Mutating a minibinder against a PSP1 C-terminal domain-containing protein

The target is a PSP1 C-terminal domain-containing protein from Jenstvirus jenst.

Target sequence: MVNYIIGVKFDDCSYSKEYDFKYECEVIDIGIGDKVVVETRHGLQIATVKTVIRLAIGETYERATAWVIQKIDMTTHNRRKFREKEAKKLKARLEERRQQLEDSIVYNMLAQSDPEFAKLLSDYTRLVNS

Starting binder sequence: SARALARRIAAEEFGDPDIAIEEVTPEPRPSAADPDPDPDAPDSPLFVPGARYFAVRKNGLYILIRVPA

Here is the predicted structure of the unmutated complex.
């Protein structure tokens, strides 16, 4: 087991206080920017990692007295959110294309059943394509 | 030497005998601007005077190795 000091912030303000927590692991799996659950007197809190310091054998935790419990694994959630975002984009493109084609189809159907509309459509098409 | 020790530690940590390290001079941490969610949490210490710090980047991680004076 290897001992680390993990510096975290509880908000994203660049000048806010950074707090040191203890962490112990066999292989380091926490990096800067990760979200972690930490032990506080107010219960478990979520914080963002800003510093990771590996301690040598016999080194002290300094002022850190409470623990990092766990890194929050966002992998599956991020994958899901990405798929949702891409699906939304594709649906929007499908709707746009459907509306474009629908208008064209409606115009042609109306022209087939209404001679006055057919002439207006013909005149418009001829004007635009001139 | 401190650099040699840090390099050995980094190589062991990441299983990479050719791992690169870079000595860094840590910046002073900014003072708190607002109350935090845990006002009784210990203040972040200044980096230990006399200690040398070596940055290691591998596998998307960035860590500091502290070598005491």
């Amino acid at each position: 087991m290897v001992n680390y000091i993990i510096g975290v912030k509880f908000d994203d303000c660049s000048y806010s206080k950074e707090y040191d927590f203890k962490y112990e692991c066999e292989v380091i799996d926490i990096g800067i920017g990760d979200k972690v659950v930490v032990e506080t007197r107010h219960g478990l809190q979520i914080a963002t990692v800003k510093t990771v310091i590996r301690l040598a054998i016999g080194e002290t935790y300094e002022r850190a007295t409470a623990w990092v419990i766990q890194k929050i694994d966002m992998t599956t959630h991020n994958r899901r959110k990405f798929r949702e975002k891409e699906a939304k984009k594709l649906k929007a493109r499908l709707e746009e294309r459907r509306q474009q084609l629908e208008d064209s189809i409606v115009y042609n159907m109306l022209a087939q059943s209404d001679p006055e509309f057919a002439k207006l459509l013909s005149d418009y098409t001829r004007l635009v394509n001139s | 030497s401190a650099r040699a020790l840090a390099r050995r530690i980094a190589a062991e940590e990441f299983g990479d005998p050719d791992i690169a390290i870079e000595e860094v001079t840590p910046e002073p941490r900014p003072s708190a601007a607002d109350p935090d969610p845990d006002p009784d949490a210990p203040d972040s210490p200044l980096f230990v005077p006399g200690a040398r710090y070596f940055a290691v980047r591998k596998n998307g991680l960035y860590i500091l190795i502290r070598v005491p004076a």

All structures and changes in binding described here are computed predictions, and none has been checked by experiment.

1. The starting binder is the first baseline for comparison. R29K changes its loop residue Arg29, which forms salt bridges with target Glu18 and Asp20, and S44E changes a loop serine that grazes Asp20. Versus the baseline, the variant is predicted to be about an equally good binder, so neither mutation is kept. Lys29 retains the Glu18 bridge and hydrogen bonds to target Thr51, Glu44 pairs with target Arg63, and binder Asp36 reaches target His42. These gains may offset the lost Asp20 bridge.

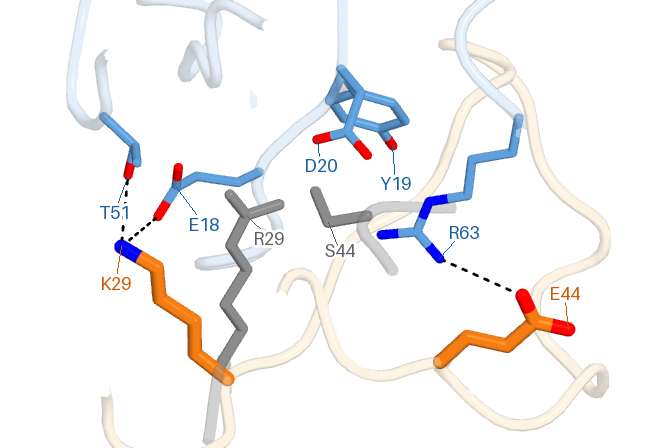
R29K and S44E near target Glu18, Asp20, Thr51 and Arg63, with old side chains gray, new ones orange and target residues blue. Throughout, dashed lines are the polar contacts of just the one model drawn; only those that persist from model to model count as bonds in the text.

2. P42D replaces a loop proline that brushes target Arg63, while S44E again alters the serine beside target Asp20. Per the model, binding moves neither clearly up nor down, and the baseline stands. Asp42 finds no lasting partner, Glu44 bridges to target Arg63, and binder Ser31 and Pro35 gain hydrogen bonds to the target. Extra contacts alone need not improve a design.

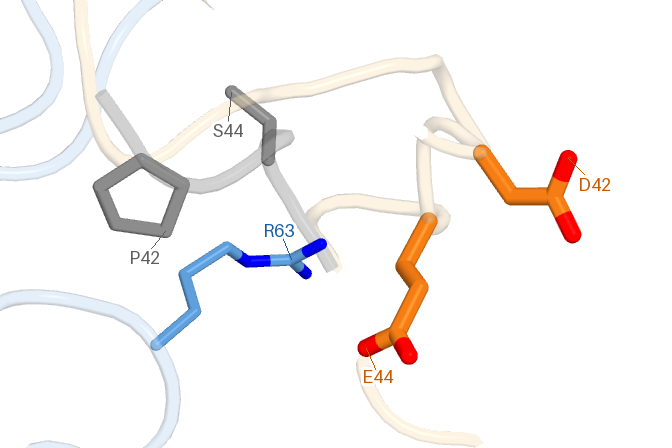
S44E and P42D beside target Arg63, with the old binder laid onto the new pose.

3. D38Y and D40M put large, uncharged side chains in place of two loop aspartates that have no stable target contacts. Against the baseline, the variant loses on predicted affinity and is dropped. The binder shifts, with Tyr38 against target Phe10 and Tyr19, and Met40 against target Thr40 and Arg41. The aspartates may contribute a loop shape or a negative charge that this packing cannot replace.

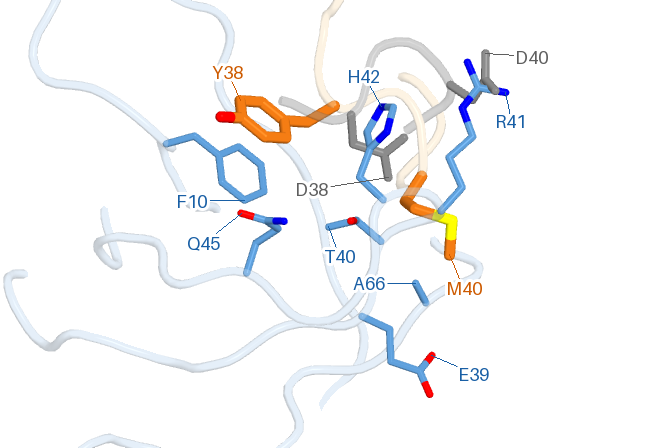
D38Y and D40M near target Phe10, Thr40, Arg41 and His42.

4. D40S removes the charge of the unpartnered binder Asp40, and P42R replaces the proline at the edge of target Arg63. Compared with the baseline, the pair is predicted to reduce affinity and is discarded. Ser40 only skims target Thr40, Arg41 and Thr65, while Arg42 lies against Arg63. Making the loop more positive near two target arginines is a plausible cost.

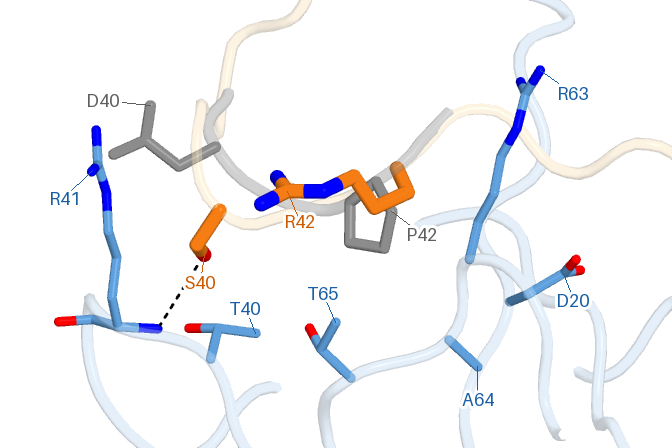
P42R and D40S near target Thr40, Arg41, Arg63 and Thr65.

5. E22V and V24I alter two loop residues that make no sustained contact with the target. Here, modelled binding stays about where it was, and the baseline is unchanged. Neither new side chain engages the target, which probably explains the lack of effect.

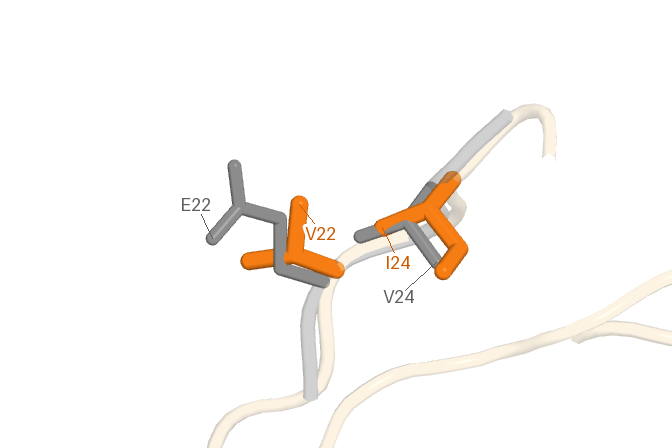
E22V and V24I, with no target residue near enough to draw.

6. D38G removes a loop side chain with no regular partner. L64F enlarges a residue of the binder's second strand that rests on target Ile53 and shares backbone hydrogen bonds with target Val52 and Arg54. Versus the baseline, the variant is predicted to be the weaker binder and is set aside. Its placement is too uncertain to assign contacts. Phenylalanine might crowd the paired strands, or glycine might loosen the loop.

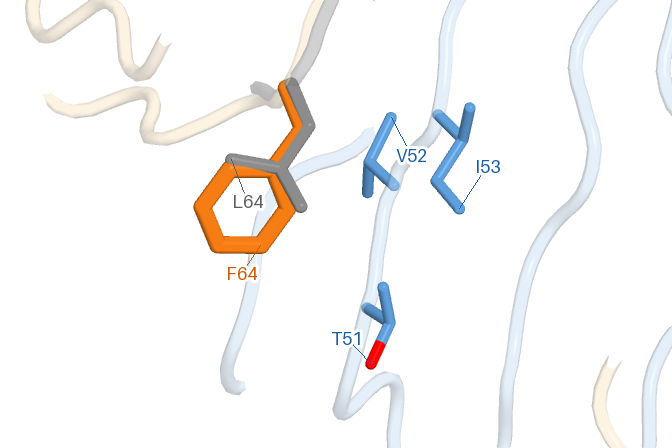
L64F beside target Thr51, Val52 and Ile53.

7. P30N and D36S put small polar residues at two loop positions without steady target partners. Per the model, binding moves little in either direction, so the baseline remains. Asn30 settles against target Lys17, Ser36 grazes target Tyr19, and binder Asp43 gains a backbone hydrogen bond with target Arg63. These additions appear to be worth little overall.

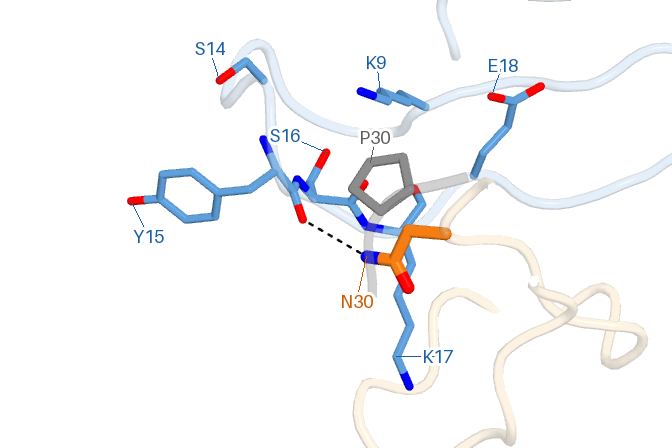
P30N near target Ser16, Lys17 and Glu18.

8. R29Y replaces the arginine that bridges to target Glu18 and Asp20, and P45E replaces a loop proline with no lasting contact. Against the baseline, the variant loses on computed affinity and is not kept. No reliable pose emerges. Unlike lysine, tyrosine cannot form a salt bridge with the target's acids, a likely cost, although losing the proline could also matter.

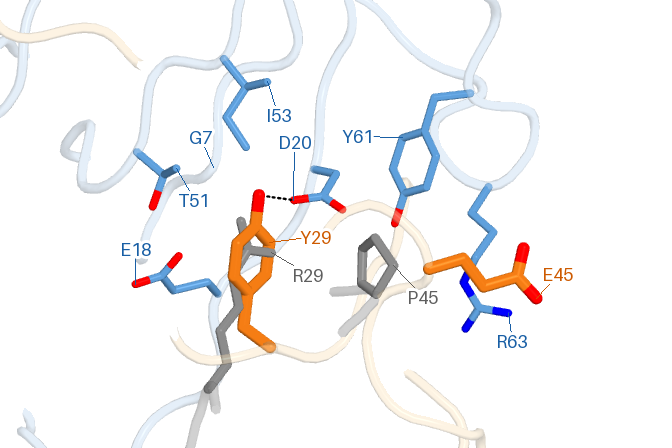
R29Y and P45E with target Glu18, Asp20, Thr51 and Arg63.

9. R29Y changes the same partner of target Glu18 and Asp20, now alongside D36I at a loop position free of stable contacts. Compared with the baseline, the pair is predicted to reduce affinity sharply and is dropped. The pose is again unresolved. Two losses sharing R29Y suggest that binder position 29 needs its positive charge, though neither variant isolates that mutation.

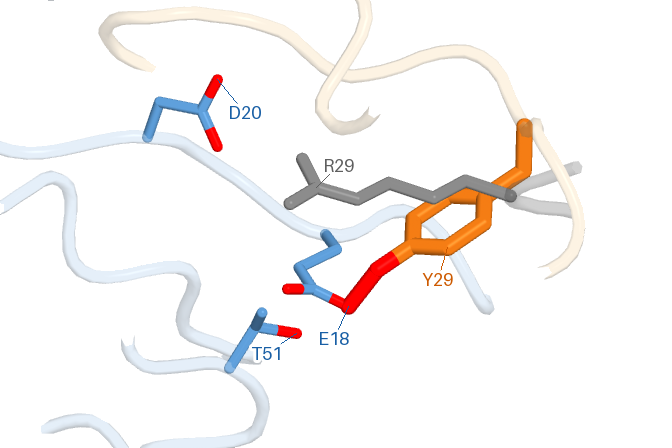
R29Y beside target Glu18, Asp20 and Thr51.

10. A33S and A41D change two loop alanines, the first without a target partner and the second just reaching target Lys17. With this pair, predicted binding stays roughly where it was, and so does the baseline. Ser33 remains unengaged and Asp41 only brushes Lys17. Placing opposite charges near each other does not guarantee a salt bridge.

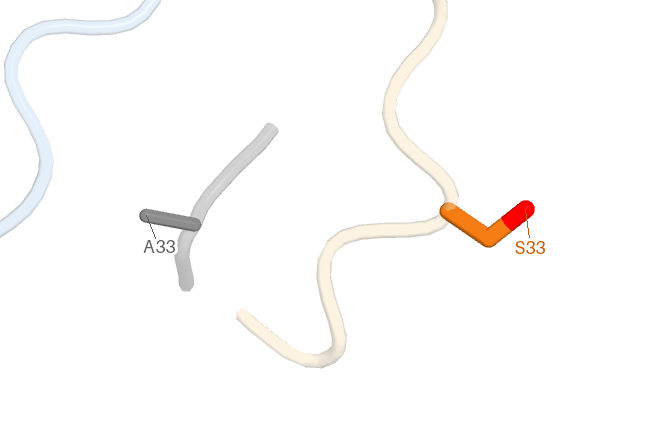
A33S, with the old binder laid onto the new pose and no target residue near enough to draw.

11. S44T adds a methyl group to the serine beside target Asp20, and Y53N replaces a tyrosine in the binder's first strand that lightly meets target Ile53. Versus the baseline, the variant is expected to be a much weaker binder and is discarded. It cannot be placed reliably, and the faint original contacts do not explain so large a loss. The tyrosine may help support the binder's own fold.

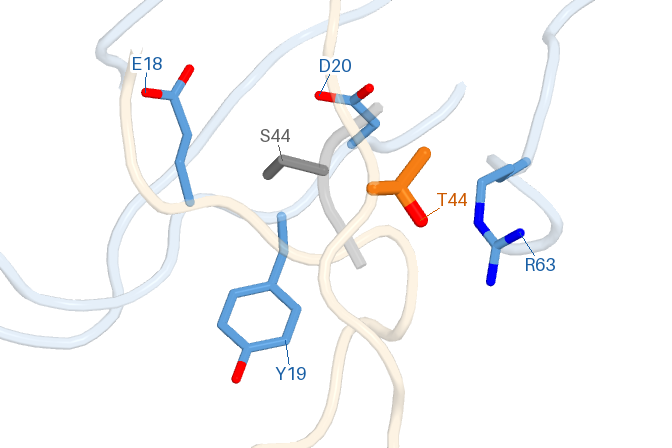
S44T near target Asp20 and Arg63, with the variant laid onto the earlier design's pose.

12. P30G swaps a loop proline with no stable contact for glycine, and L61R replaces a second-strand leucine that rests on target Ile28. Per the model, binding moves upward, and both mutations enter the new baseline. In a shifted pose, Gly30 hydrogen bonds to target Glu18, backbone to backbone, while Arg61 only skims Ile28. Binder Ile9, Glu12 and Arg29 gain contacts with target Ala56, Arg54 and Thr51, respectively. Meanwhile binder Glu13 releases target Ile28, and binder Arg66 loses its bridge to target Glu62. Glycine's flexibility may allow a better fit, but either mutation could be responsible.

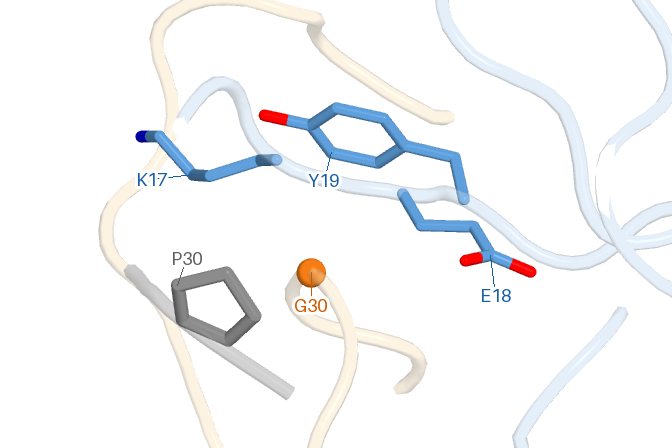
P30G beside target Lys17, Glu18 and Tyr19, with the old binder laid onto the new pose.

13. E12I replaces the helix glutamate that now forms a salt bridge with target Arg54, and L46M changes a loop leucine that grazes target Arg63. Against the new baseline, the variant loses on predicted affinity and is set aside. Ile12 has no steady partner, and Met46 just reaches target Asp20. As the pose shifts, target Arg41 trades binder Asp36 for a bridge with binder Asp40. The missing Arg54 bridge is a likely contributor to the loss.

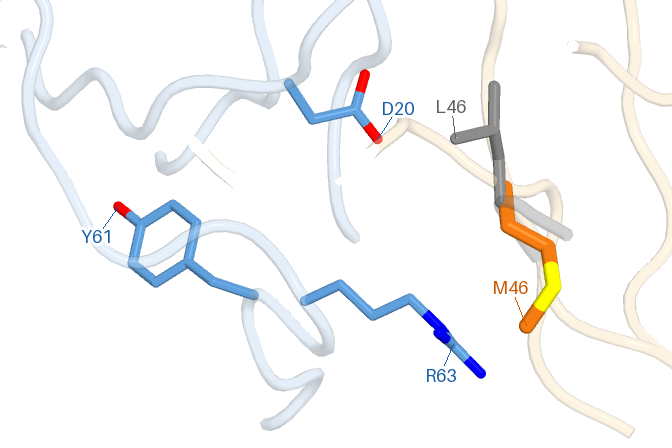
L46M near target Asp20, Tyr61 and Arg63.

14. E12K reverses the charge facing target Arg54, and P37Y replaces a loop proline in slight contact with target Tyr19. Compared with the baseline, the pair is predicted to reduce affinity greatly and is not carried forward. There is no dependable pose to inspect. Repulsion between Lys12 and target Arg54 is plausible, and the tyrosine may also disturb the binder's loop.

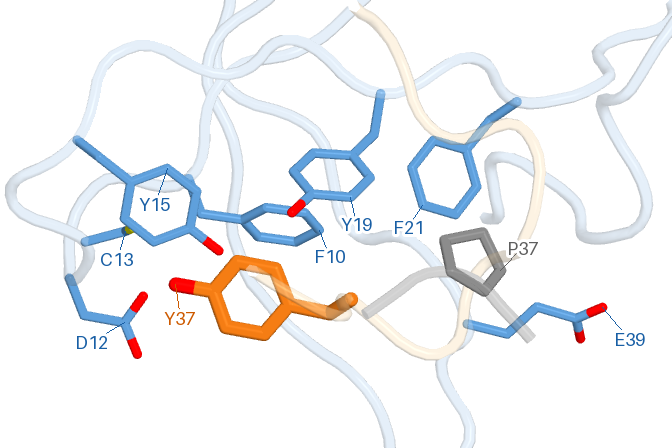
P37Y near target Phe10, Tyr15, Tyr19 and Phe21.

15. E13K changes the neighboring helix glutamate, which hydrogen bonds to target Tyr4 and also bridges to target Arg54. I63L reshapes a second-strand side chain lying against target Val52. For this variant, computed binding gets far worse, and the baseline holds. The arrangement of the complex is uncertain. Reversing a charge beside Arg54 seems a likelier cause than exchanging two similar hydrophobic residues.

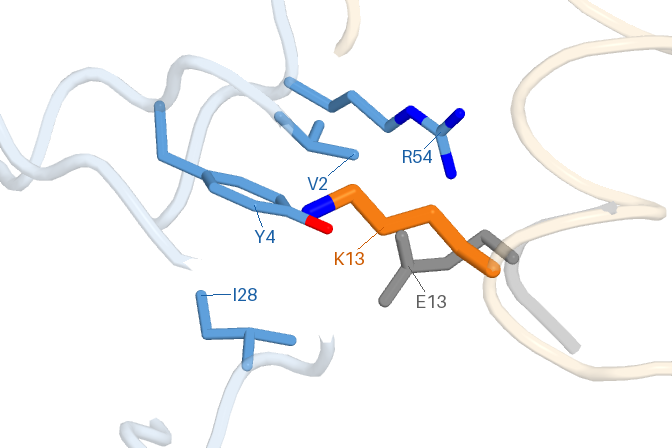
E13K near target Tyr4, Ile28 and Arg54, with the variant laid onto the earlier design's pose.

16. I63L, beside target Val52, now comes with R66Y. Binder Arg66 shares backbone hydrogen bonds with target Arg54 and Ala56, and also rests on the target's Leu55, bridges to its Glu59 and bonds to its Thr60 backbone. Versus the baseline, the variant is predicted to bind about equally well and is not adopted. Leu63 touches target Val52 and Arg54. Tyr66 keeps the Arg54 and Leu55 contacts and joins binder Tyr53 against target Tyr61, so aromatic packing may compensate for the lost polar bonds. The tolerance of I63L here points further toward E13K as the problem in variant 15.

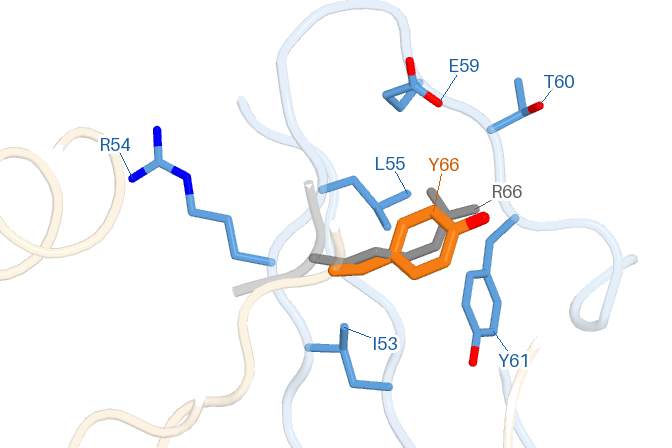
R66Y near target Arg54, Leu55, Glu59 and Tyr61.

17. L46S shrinks the loop leucine that brushes target Arg63, and V67F enlarges a second-strand valine at the edge of target Ala56. Per the model, binding moves steeply downward, and the variant is dropped. Ser46 has no lasting contact, while Phe67 presses on Ala56. The binder shifts, and its Ile9, Glu12 and Asp36 lose target Ala56, Arg54 and Arg41, respectively. The bulky ring may displace the helix, though the loss of Leu46 could contribute.

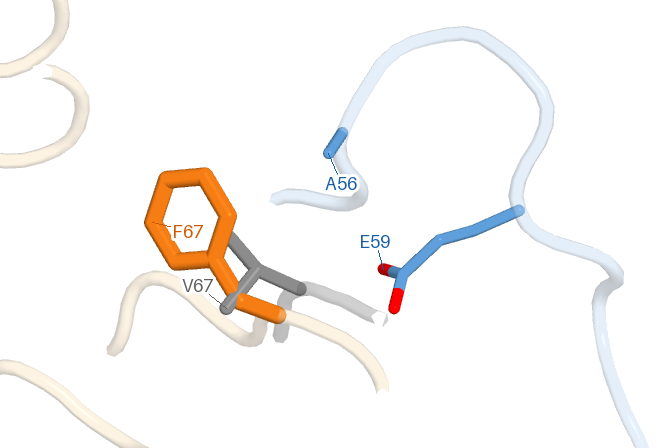
V67F beside target Ala56 and Glu59.

18. E12D shortens the acid paired with target Arg54, and D43T replaces a loop aspartate that skims target Lys17. Against the baseline, the variant roughly ties on predicted affinity and is not kept. Despite a shift in pose, Asp12 maintains the salt bridge, and Thr43 still only grazes Lys17. Together with the isoleucine and lysine variants, this suggests that charge matters more than length at binder position 12.

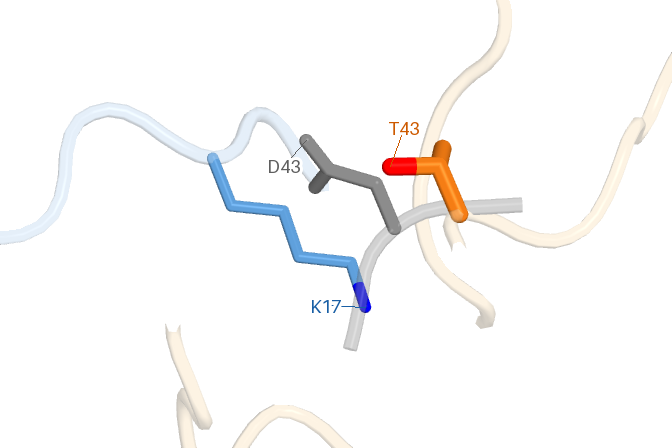
D43T beside target Lys17.

19. D43V changes that same aspartate near target Lys17, and A51K replaces a first-strand alanine with no regular target contact. Compared with the baseline, the pair is predicted to enhance affinity, and both mutations are kept. Val43 lies against Lys17, and Lys51 forms a salt bridge with target Glu59. The pose shifts, bringing binder Ala41 onto target Tyr19 and taking binder Asp36 off target Arg41. Nonpolar contact with the Lys17 side chain and the added charge pair may both help, but their effects cannot be separated.

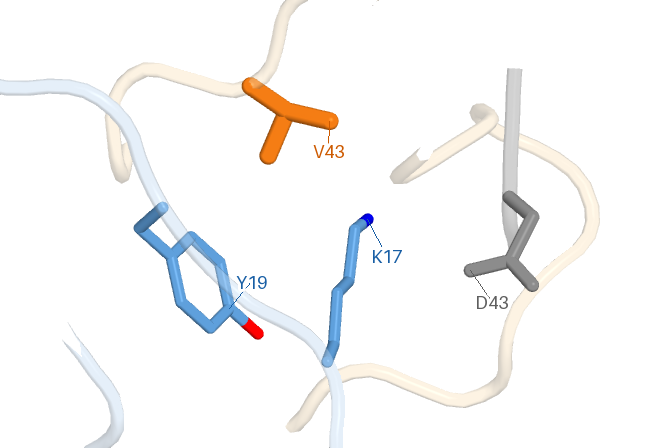
D43V near target Lys17 and Tyr19, with the old binder laid onto the new pose.

The best design overall is variant 19, which carries P30G, D43V, A51K and L61R. It is predicted to bind far better than the starting binder, and its interface is modelled with confidence.

Final binder sequence: SARALARRIAAEEFGDPDIAIEEVTPEPRGSAADPDPDPDAPVSPLFVPGKRYFAVRKNGRYILIRVPA

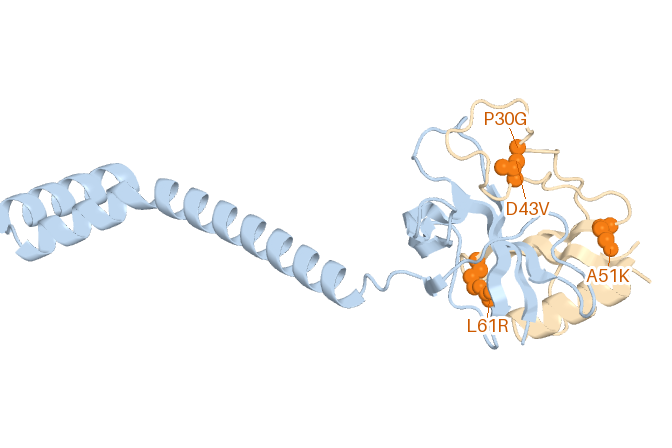
The final complex, with the target pale blue, the binder pale orange and the side chains that differ from the start as orange spheres.

The predictions favor a binder whose second strand pairs with the target's backbone, with binder Leu64 and Arg66 hydrogen bonding along target Val52, Arg54 and Ala56. Hydrophobic side chains accompany this pairing: binder Tyr62, Ile63 and Leu64 cover target Ile32, Val52 and Ile53. Binder position 66 appears to accept either arginine or tyrosine.

Around that strand, the predictions favor complementary charges. These are acids at binder positions 12 and 13 for target Arg54, an acid at 40 for target Arg41, a base at 29 for target Glu18 and Asp20, and lysine at 51 for target Glu59. In the binder's long loop, flexible Gly30 and nonpolar Val43 are favored, although the evidence supports them only as pairs, Gly30 with Arg61 and Val43 with Lys51.

The predictions argue against positive charge at binder positions 12, 13 and 42, tyrosine at 29, and phenylalanine at 64 or 67. Variants that replace binder Asp38, Asp40, Leu46 or Tyr53 also fare poorly, even though these residues had little contact with the target when mutated. Each warning rests on paired mutations, so it marks a likely risk rather than an established cause.